Nanobody substitutions against a DUF2249 domain-containing protein from Pannonibacter

The starting design is a nanobody that lies across a helix and neighboring loop of its target, a DUF2249 domain-containing protein from Pannonibacter. The structures here are modeled, and every statement about binding is a prediction drawn from them rather than a measurement.

Target sequence: MTVPQFETIPAIDVCGLPCVIRRALVCETFDALQPGGFFDLVNDRDPSPLKAQFAQRSVAGFTWDILESGPQIWRVRIGRP

Starting binder: QVQLQESGGGLVQAGGSLRLSCTTSGFTFSSGLSSWFRQAPGEEREFVGAIDLRYGFSDYADSVEGRFTISRDNAKNTFYLQMNSLKTEDTAVYYCARFSRRHLVYYSRDNRGVWGQGTQVTVSS

Folding the sequences together gives this model.
């Protein structure tokens, strides 16, 4: 990924999707990042269970910056070191 | 443009089996999710199951767990829903769908995923 401007940071909106689909899309999006890249996850529930499942992939570190904490929308910036 | 087409629906007796196919055409997704949903008349669309072989993820709705299995044949650009021990409550229109991050980055919430037209499954007692 090239160095993005903040107003063009990619976001993925997984609201309303089944959990297994959200998990796979987060993994797909993270794996498409270059080192130093990031994206925003838009979720309609507390993403803590998704974070736990994503962390269990065990190999690469990641960053998790909460930008919005409900009650209707959660937004988290997920980065690849 | 990617298109999905379901086939294999029909009338089957309770306790029977049926295999649905979902064939993709046009631009081929690389390794996207393969999923099935269903909708009975007057009901909301319901998740049936999904697999993602890239990450080893699979999940099925509780109502079909142990009876339904999703598989893929990448050489034929086709994935399947094997339905065993069918019940009358499985009667619905079945839809296949594929999801990738491109559909979430560039499309509205209402236009997420690629969906087939549906195939009717009717389970008689």
């Amino acid at each position: 990924m090239t160095v993005p401007q903040f107003e063009t940071i990619p976001a993925i909106d997984v609201c309303g999707l089944p959990c297994v689909i959200r998990r796979a899309l987060v993994c797909e999006t993270f794996d498409a990042l270059q080192p130093g890249g990031f994206f925003d996850l838009v979720n309609d529930r507390d993403p803590s269970p998704l974070k736990a499942q994503f962390a269990q992939r065990s190999v690469a570190g990641f960053t998790w910056d909460i930008l919005e904490s409900g009650p209707q929308i959660w937004r988290v910036r997920i980065g690849r070191p | 443009q990617v298109q999905l087409q379901e086939s294999g629906g029909g009338l089957v007796q309770a306790g029977g089996s049926l295999r649905l196919s979902c064939t993709t055409s046009g631009f081929t997704f690389s390794s996207g999710l393969s999923s099935w949903f269903r909708q009975a008349p007057g009901e909301e669309r319901e998740f049936v199951g999904a697999i993602d072989l890239r990450y080893g993820f699979s999940d099925y709705a509780d109502s079909v767990e142990g009876r339904f299995t999703i598989s893929r044949d990448n050489a034929k650009n086709t994935f399947y829903l094997q339905m065993n021990s069918l019940k009358t409550e499985d009667t619905a229109v079945y839809y296949c769908a594929r999801f990738s991050r491109r559909h979430l980055v560039y499309y509205s919430r209402d236009n997420r995923g690629v969906w087939g037209q549906g195939t009717q499954v009717t389970v008689s007692s």

Numbering runs sequentially along each chain and follows no antibody scheme. Binder residues L33 (CDR1), F37 and F47 (framework) and F99 (CDR3) cover a nonpolar patch formed by target P18, V20, I21, A24 and L25. In CDR2, R54, Y55 and F57 meet the helix around target C27 and the acidic E28 and D31. CDR3 touches the helix through R101 and reaches the target loop around D13 through L104, R109 and R112. This design is the initial running best.

With R112N in CDR3, computed binding goes down. The arginine hydrogen-bonds to the backbone of target D13 and C15 and rests against L17, whereas asparagine only grazes target D13 and L25. Binder L104 also loses target L17 and L25, suggesting that a short polar side chain supports this region poorly.

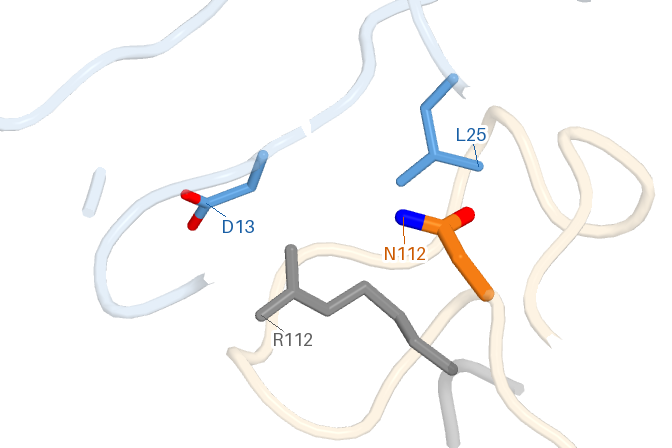
R112N near target D13 and L25, with the old binder laid onto the new pose, the old side chain in gray, the new in orange and target residues in blue. The close-ups each come from a single predicted structure, whose polar contacts are dashed; the text follows the consensus of the predictions, so the two can differ.

S58N in CDR2 leaves predicted binding essentially unchanged. Serine only brushes target V20, and asparagine adds just a glancing contact with target R23. The substitution is not kept.

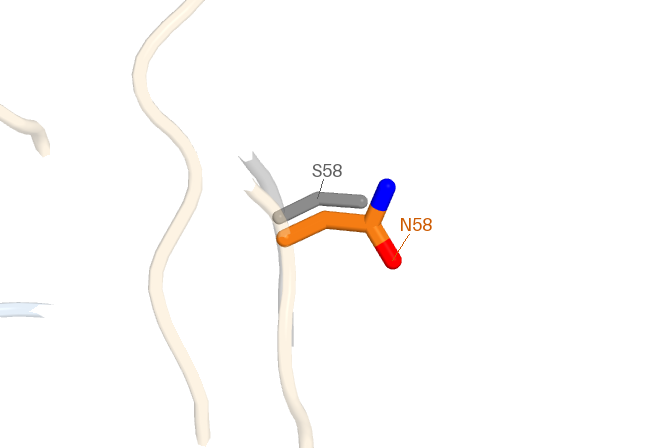
S58N, with no target residue close enough to be drawn.

R109Q in CDR3 makes little difference to computed binding. Glutamine gives up the salt bridge to target D13 and the contact with C15, so these appear dispensable, perhaps because water competes well for such a charge pair. The starting design remains the running best.

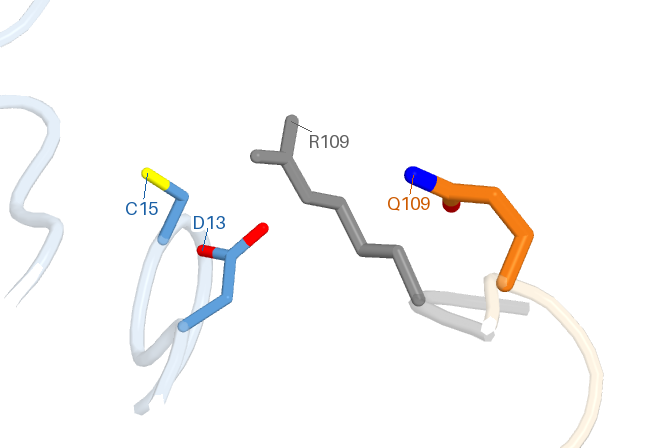
R109Q with target D13 and C15.

The CDR3 pair R101I/R112L is expected to enhance affinity. I101 keeps the backbone hydrogen bond to target E28 and lies against target I12 and E28 instead of T29. L112 trades the arginine's loop contacts for nonpolar contact with target L25. Nearby, binder S100 gains a hydrogen bond to target E28 and binder V105 meets target F6, although binder L104 loses target L17 and L25. Covering nonpolar surface plausibly explains the gain, but neither substitution can be credited alone. Both are carried forward as the running best.

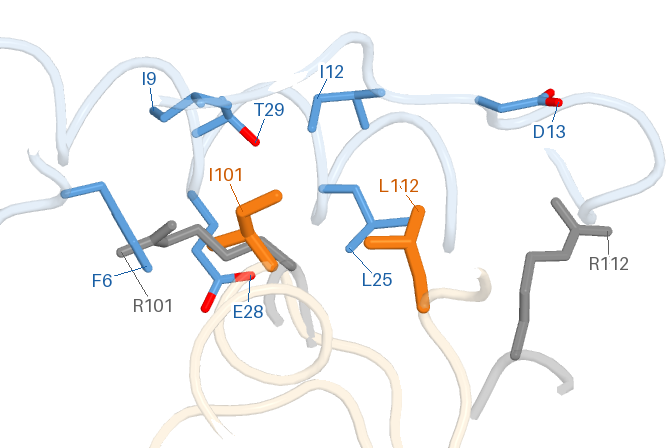
R101I/R112L with target F6, I9, I12, D13, L25, E28 and T29.

On this background, I101Y/L112R reduces predicted binding. R112 recovers its loop hydrogen bonds but leaves target L25. Y101 touches target E28, T29 and A32, without isoleucine's backbone hydrogen bond or its contact with target I12. Binder V105 also loses target F6. This variant alone cannot separate the two effects, and the pair is dropped.

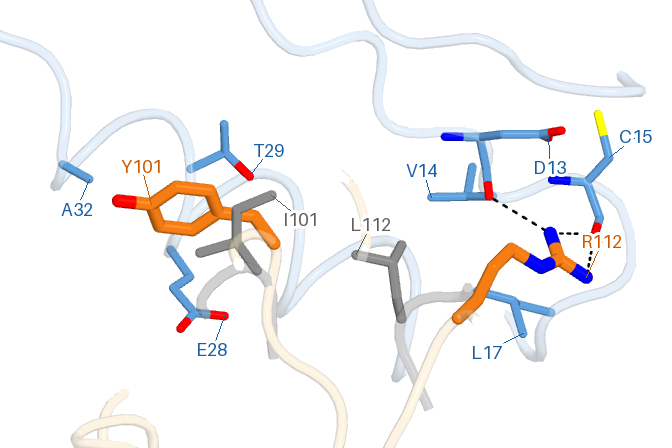
I101Y/L112R with target D13, V14, C15, L17, E28, T29 and A32.

F57H in CDR2 is predicted to diminish binding. The binder's phenylalanine spreads over target R23, A24, C27 and R57, while histidine engages only target R23. Its new hydrogen bond there apparently does not repay the loss of broad contact from a nonpolar ring.

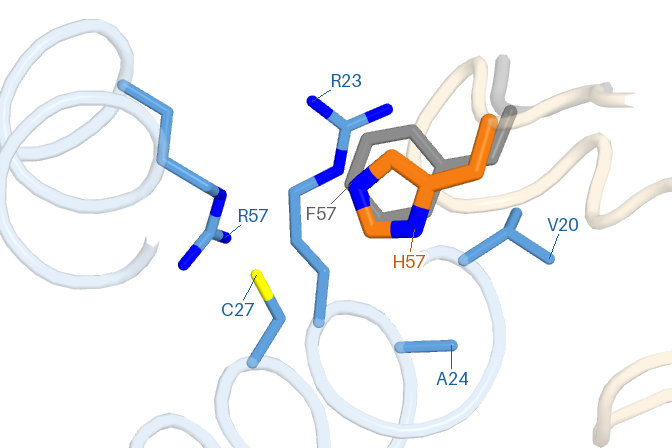
F57H with target V20, R23, A24, C27 and R57.

For R54K, also in CDR2, predicted binding stays about level. The arginine's salt bridge to target E28 disappears, and lysine finds no lasting partner. Either the bridge contributes little or gains elsewhere offset it, such as a hydrogen bond from binder Y55 to the backbone of target C27. The running best keeps R54.

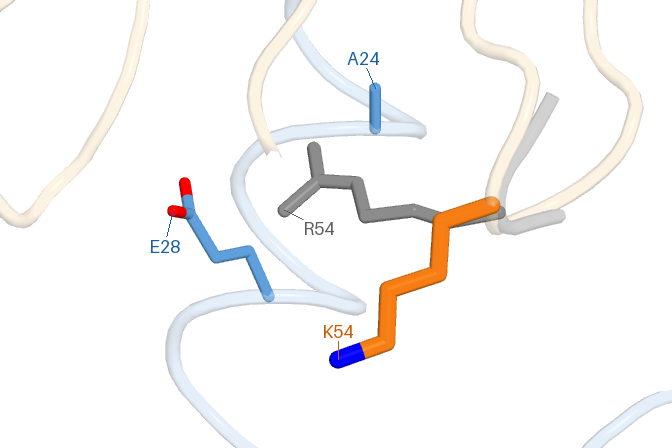
R54K with target A24 and E28.

F57E sends computed binding down. Glutamate forms a salt bridge with target R23 and touches V20, but abandons target A24, C27 and R57. As with histidine, a polar interaction with that one arginine seems a poor exchange for the phenyl ring's coverage of the helix.

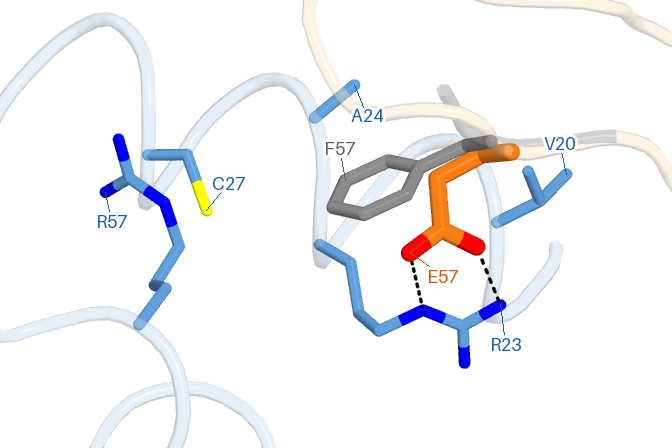
F57E with target V20, R23, A24, C27 and R57.

A50W/Y55N, a double substitution in CDR2, is expected to reduce affinity sharply. In the running best, A50 only skims target V20, while Y55 nestles among target A24, C27, E28 and R57 and hydrogen-bonds to target D31 and the E28 backbone. The variant cannot be placed reliably on the target, so its contacts are unknown. Crowding by tryptophan, loss of the tyrosine or both could be responsible.

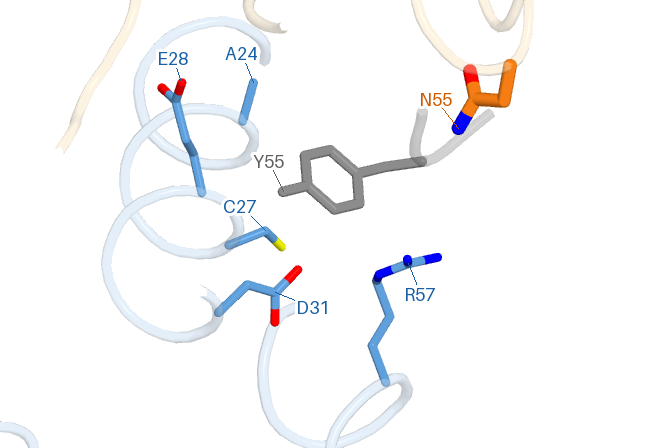
Y55N in the A50W/Y55N variant, laid onto the earlier design's pose, with target A24, C27, E28, D31 and R57.

With Y55G, predicted binding is reduced. Glycine has neither ring nor hydroxyl and holds no stable contact with the target. Binder D52 also loses target A24, and binder R54 loses target E28, which suggests that the tyrosine helps seat the surrounding loop.

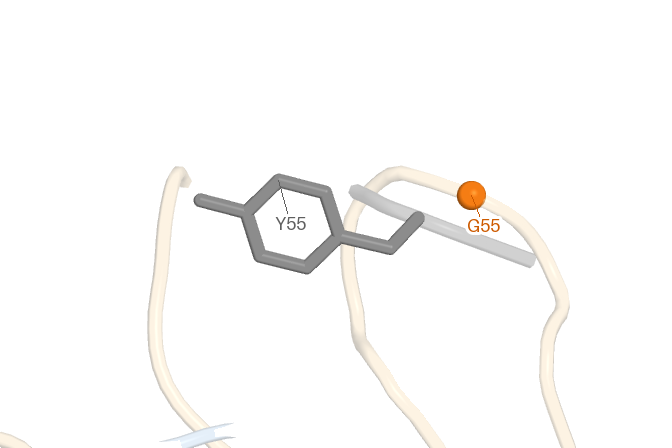
Y55G, with the old binder laid onto the new pose and no target residue close enough to be drawn.

L33V/I101Y, spanning CDR1 and CDR3, lowers computed binding. Leucine sits against target I21 and A24, which the shorter valine hardly reaches. Y101 keeps the backbone hydrogen bond to target E28 and exchanges target I12 for T29 and A32, while binder V105 loses target F6. Either substitution could account for the decline, and neither is kept from this variant.

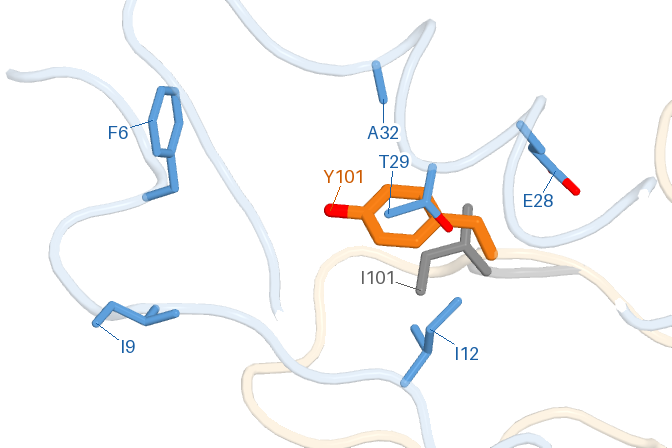
I101Y in the L33V/I101Y variant, with target F6, I9, I12, E28, T29 and A32.

When Y55N is made alone, computed binding goes down steeply. Asparagine keeps none of the tyrosine's contacts, and binder D52 and R54 again lose their partners. This substitution is thus enough for a large predicted loss without A50W. The contacts do not explain why it fares worse than glycine.

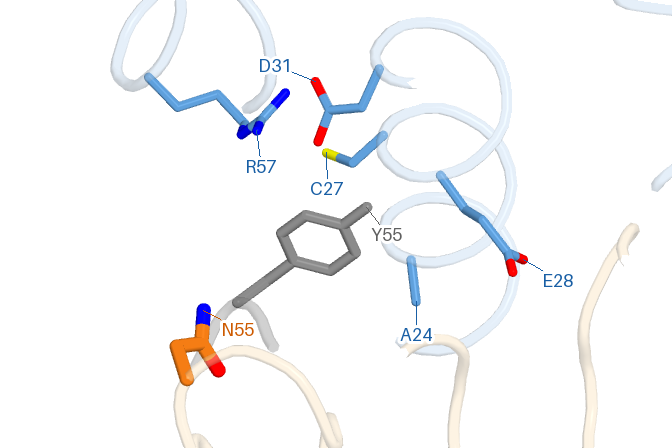
Y55N with target A24, C27, E28, D31 and R57.

S100D in CDR3 is predicted to diminish binding greatly. Serine's hydrogen bond to target E28 is lost, and aspartate settles on nothing, probably because the two negative charges repel. Binder I101, V105 and L112 also come away from target I12, F6 and L25, respectively. A salt bridge between binder R109 and target D13 does not compensate.

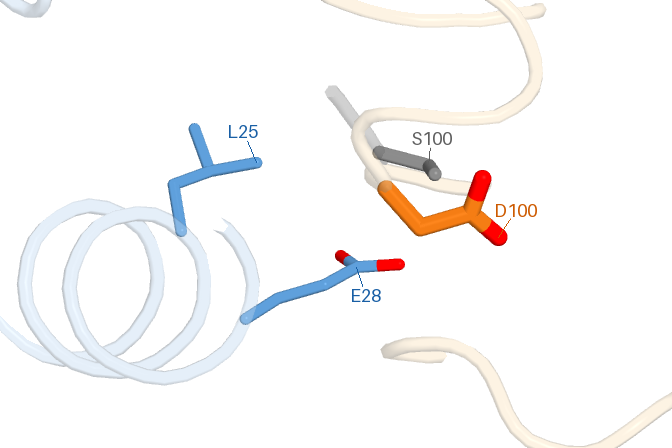
S100D with target L25 and E28.

After V105S in CDR3, predicted binding is much the same. Valine leans on target F6 and serine has no persistent contact, so this nonpolar touch seems to add little by itself. V105 stays in the running best.

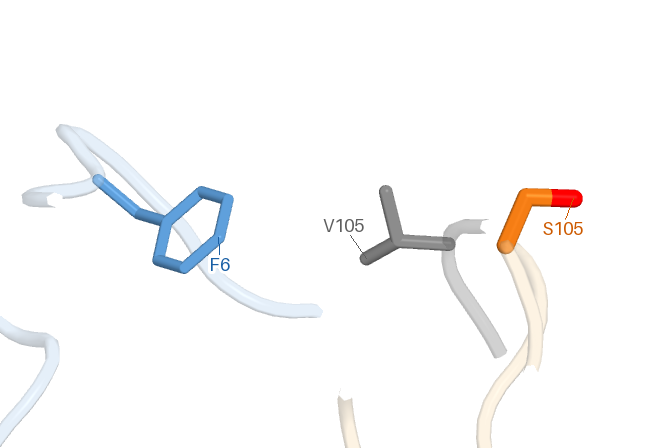
V105S with target F6.

S100G is expected to reduce affinity. Without the hydroxyl, the hydrogen bond to target E28 disappears, leaving only faint contact with target L25 and E28. The loss is milder than with aspartate, consistent with removing a useful bond without adding repulsion.

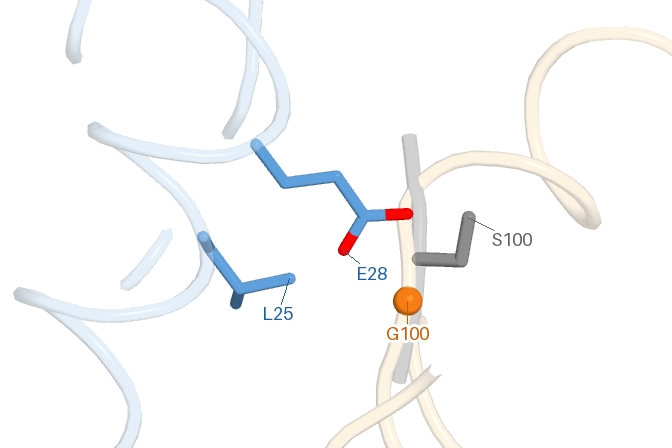
S100G with target L25 and E28.

With Y55R, computed binding falls sharply. Arginine still lies along target C27 and E28 and forms a salt bridge with D31, but it gives up the hydrogen bond to the E28 backbone and brings a positive charge close to target R57. That repulsion, together with the lost contacts of binder D52 and R54, likely outweighs the new bridge.

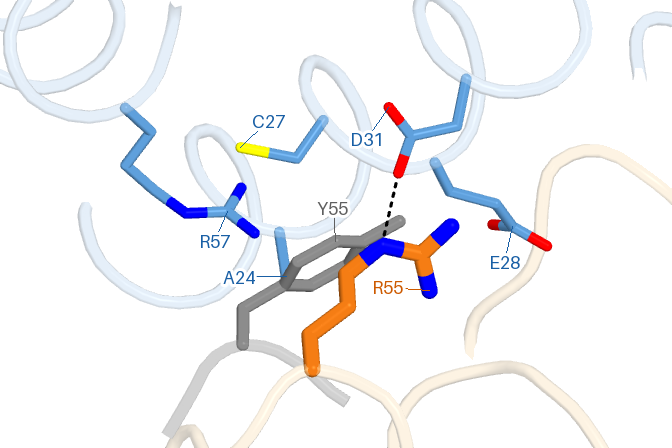
Y55R with target A24, C27, E28, D31 and R57.

For S100H, predicted binding is reduced. Histidine can donate a hydrogen bond in principle, yet here it merely brushes target L25 and E28, and binder V105 loses target F6. Serine's small hydroxyl appears better placed to reach the glutamate, and S100 remains.

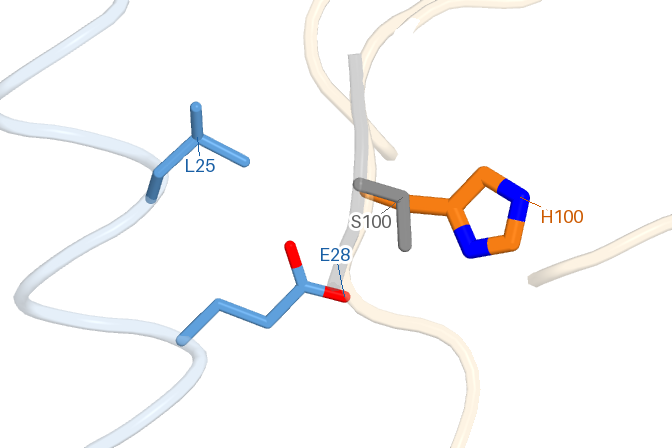
S100H with target L25 and E28.

I101Y alone is predicted to boost binding and becomes the running best. Tyrosine keeps the backbone hydrogen bond and the contact with target E28, and its larger side chain reaches target F6, I9, T29 and A32, bridging loop and helix. Binder L112 takes over the contact with target I12, and binder F99 gains target L25. This wider coverage probably explains the improvement. It also points to L112R and L33V as the liabilities in the two earlier pairs, where Y101 reaches neither target F6 nor I9.

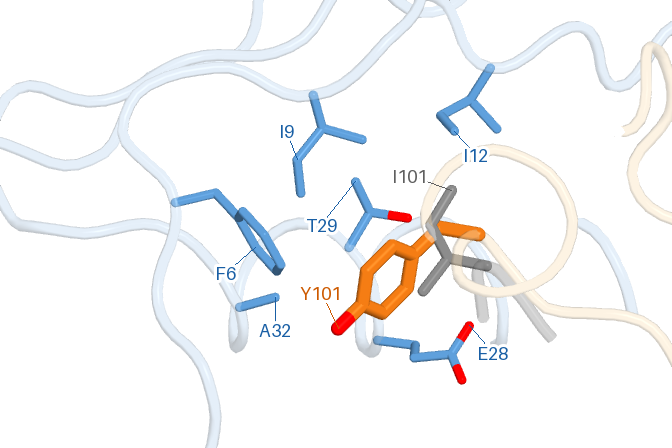
I101Y with target F6, I9, I12, E28, T29 and A32.

The best design overall is the starting nanobody with R101Y/R112L. Its predicted binding is greatly improved over the start, and its interface is modeled with confidence.

Final binder: QVQLQESGGGLVQAGGSLRLSCTTSGFTFSSGLSSWFRQAPGEEREFVGAIDLRYGFSDYADSVEGRFTISRDNAKNTFYLQMNSLKTEDTAVYYCARFSYRHLVYYSRDNLGVWGQGTQVTVSS

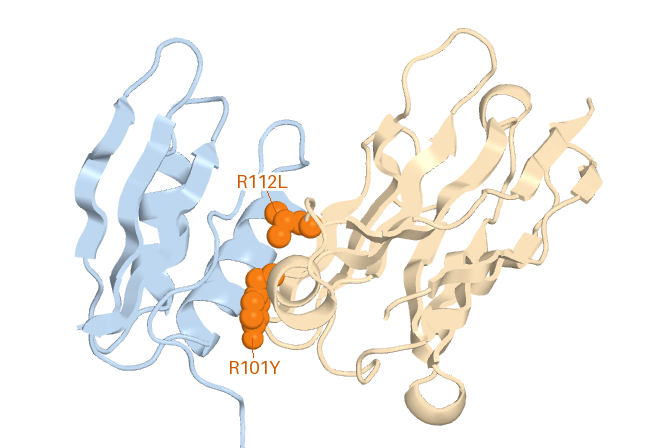
The whole final complex, with the target in pale blue, the binder in pale orange and the R101Y/R112L side chains as orange spheres.

Against this target, the predictions favor broad nonpolar and aromatic coverage of the helix and adjoining loop, held by a few well-placed hydrogen bonds. In CDR2, they favor tyrosine at 55, bonded to target D31 and the E28 backbone, and phenylalanine at 57, lying across target R23, A24 and C27. In CDR3, they favor serine at 100 for target E28, tyrosine at 101 between loop and helix, and leucine at 112 against target I12 and L25. Leucine appears preferable to valine at binder position 33. Binder F37, F47 and F99 complete the nonpolar patch but are untested, while binder positions 54, 58, 105 and 109 each tolerate the one substitution tried.

The predictions most strongly disfavor aspartate at binder position 100, beside target E28, and asparagine or arginine at 55. They also argue against glycine at either site, histidine at 100, and trading the broad contact of binder Y55 or F57 for a single salt bridge or hydrogen bond.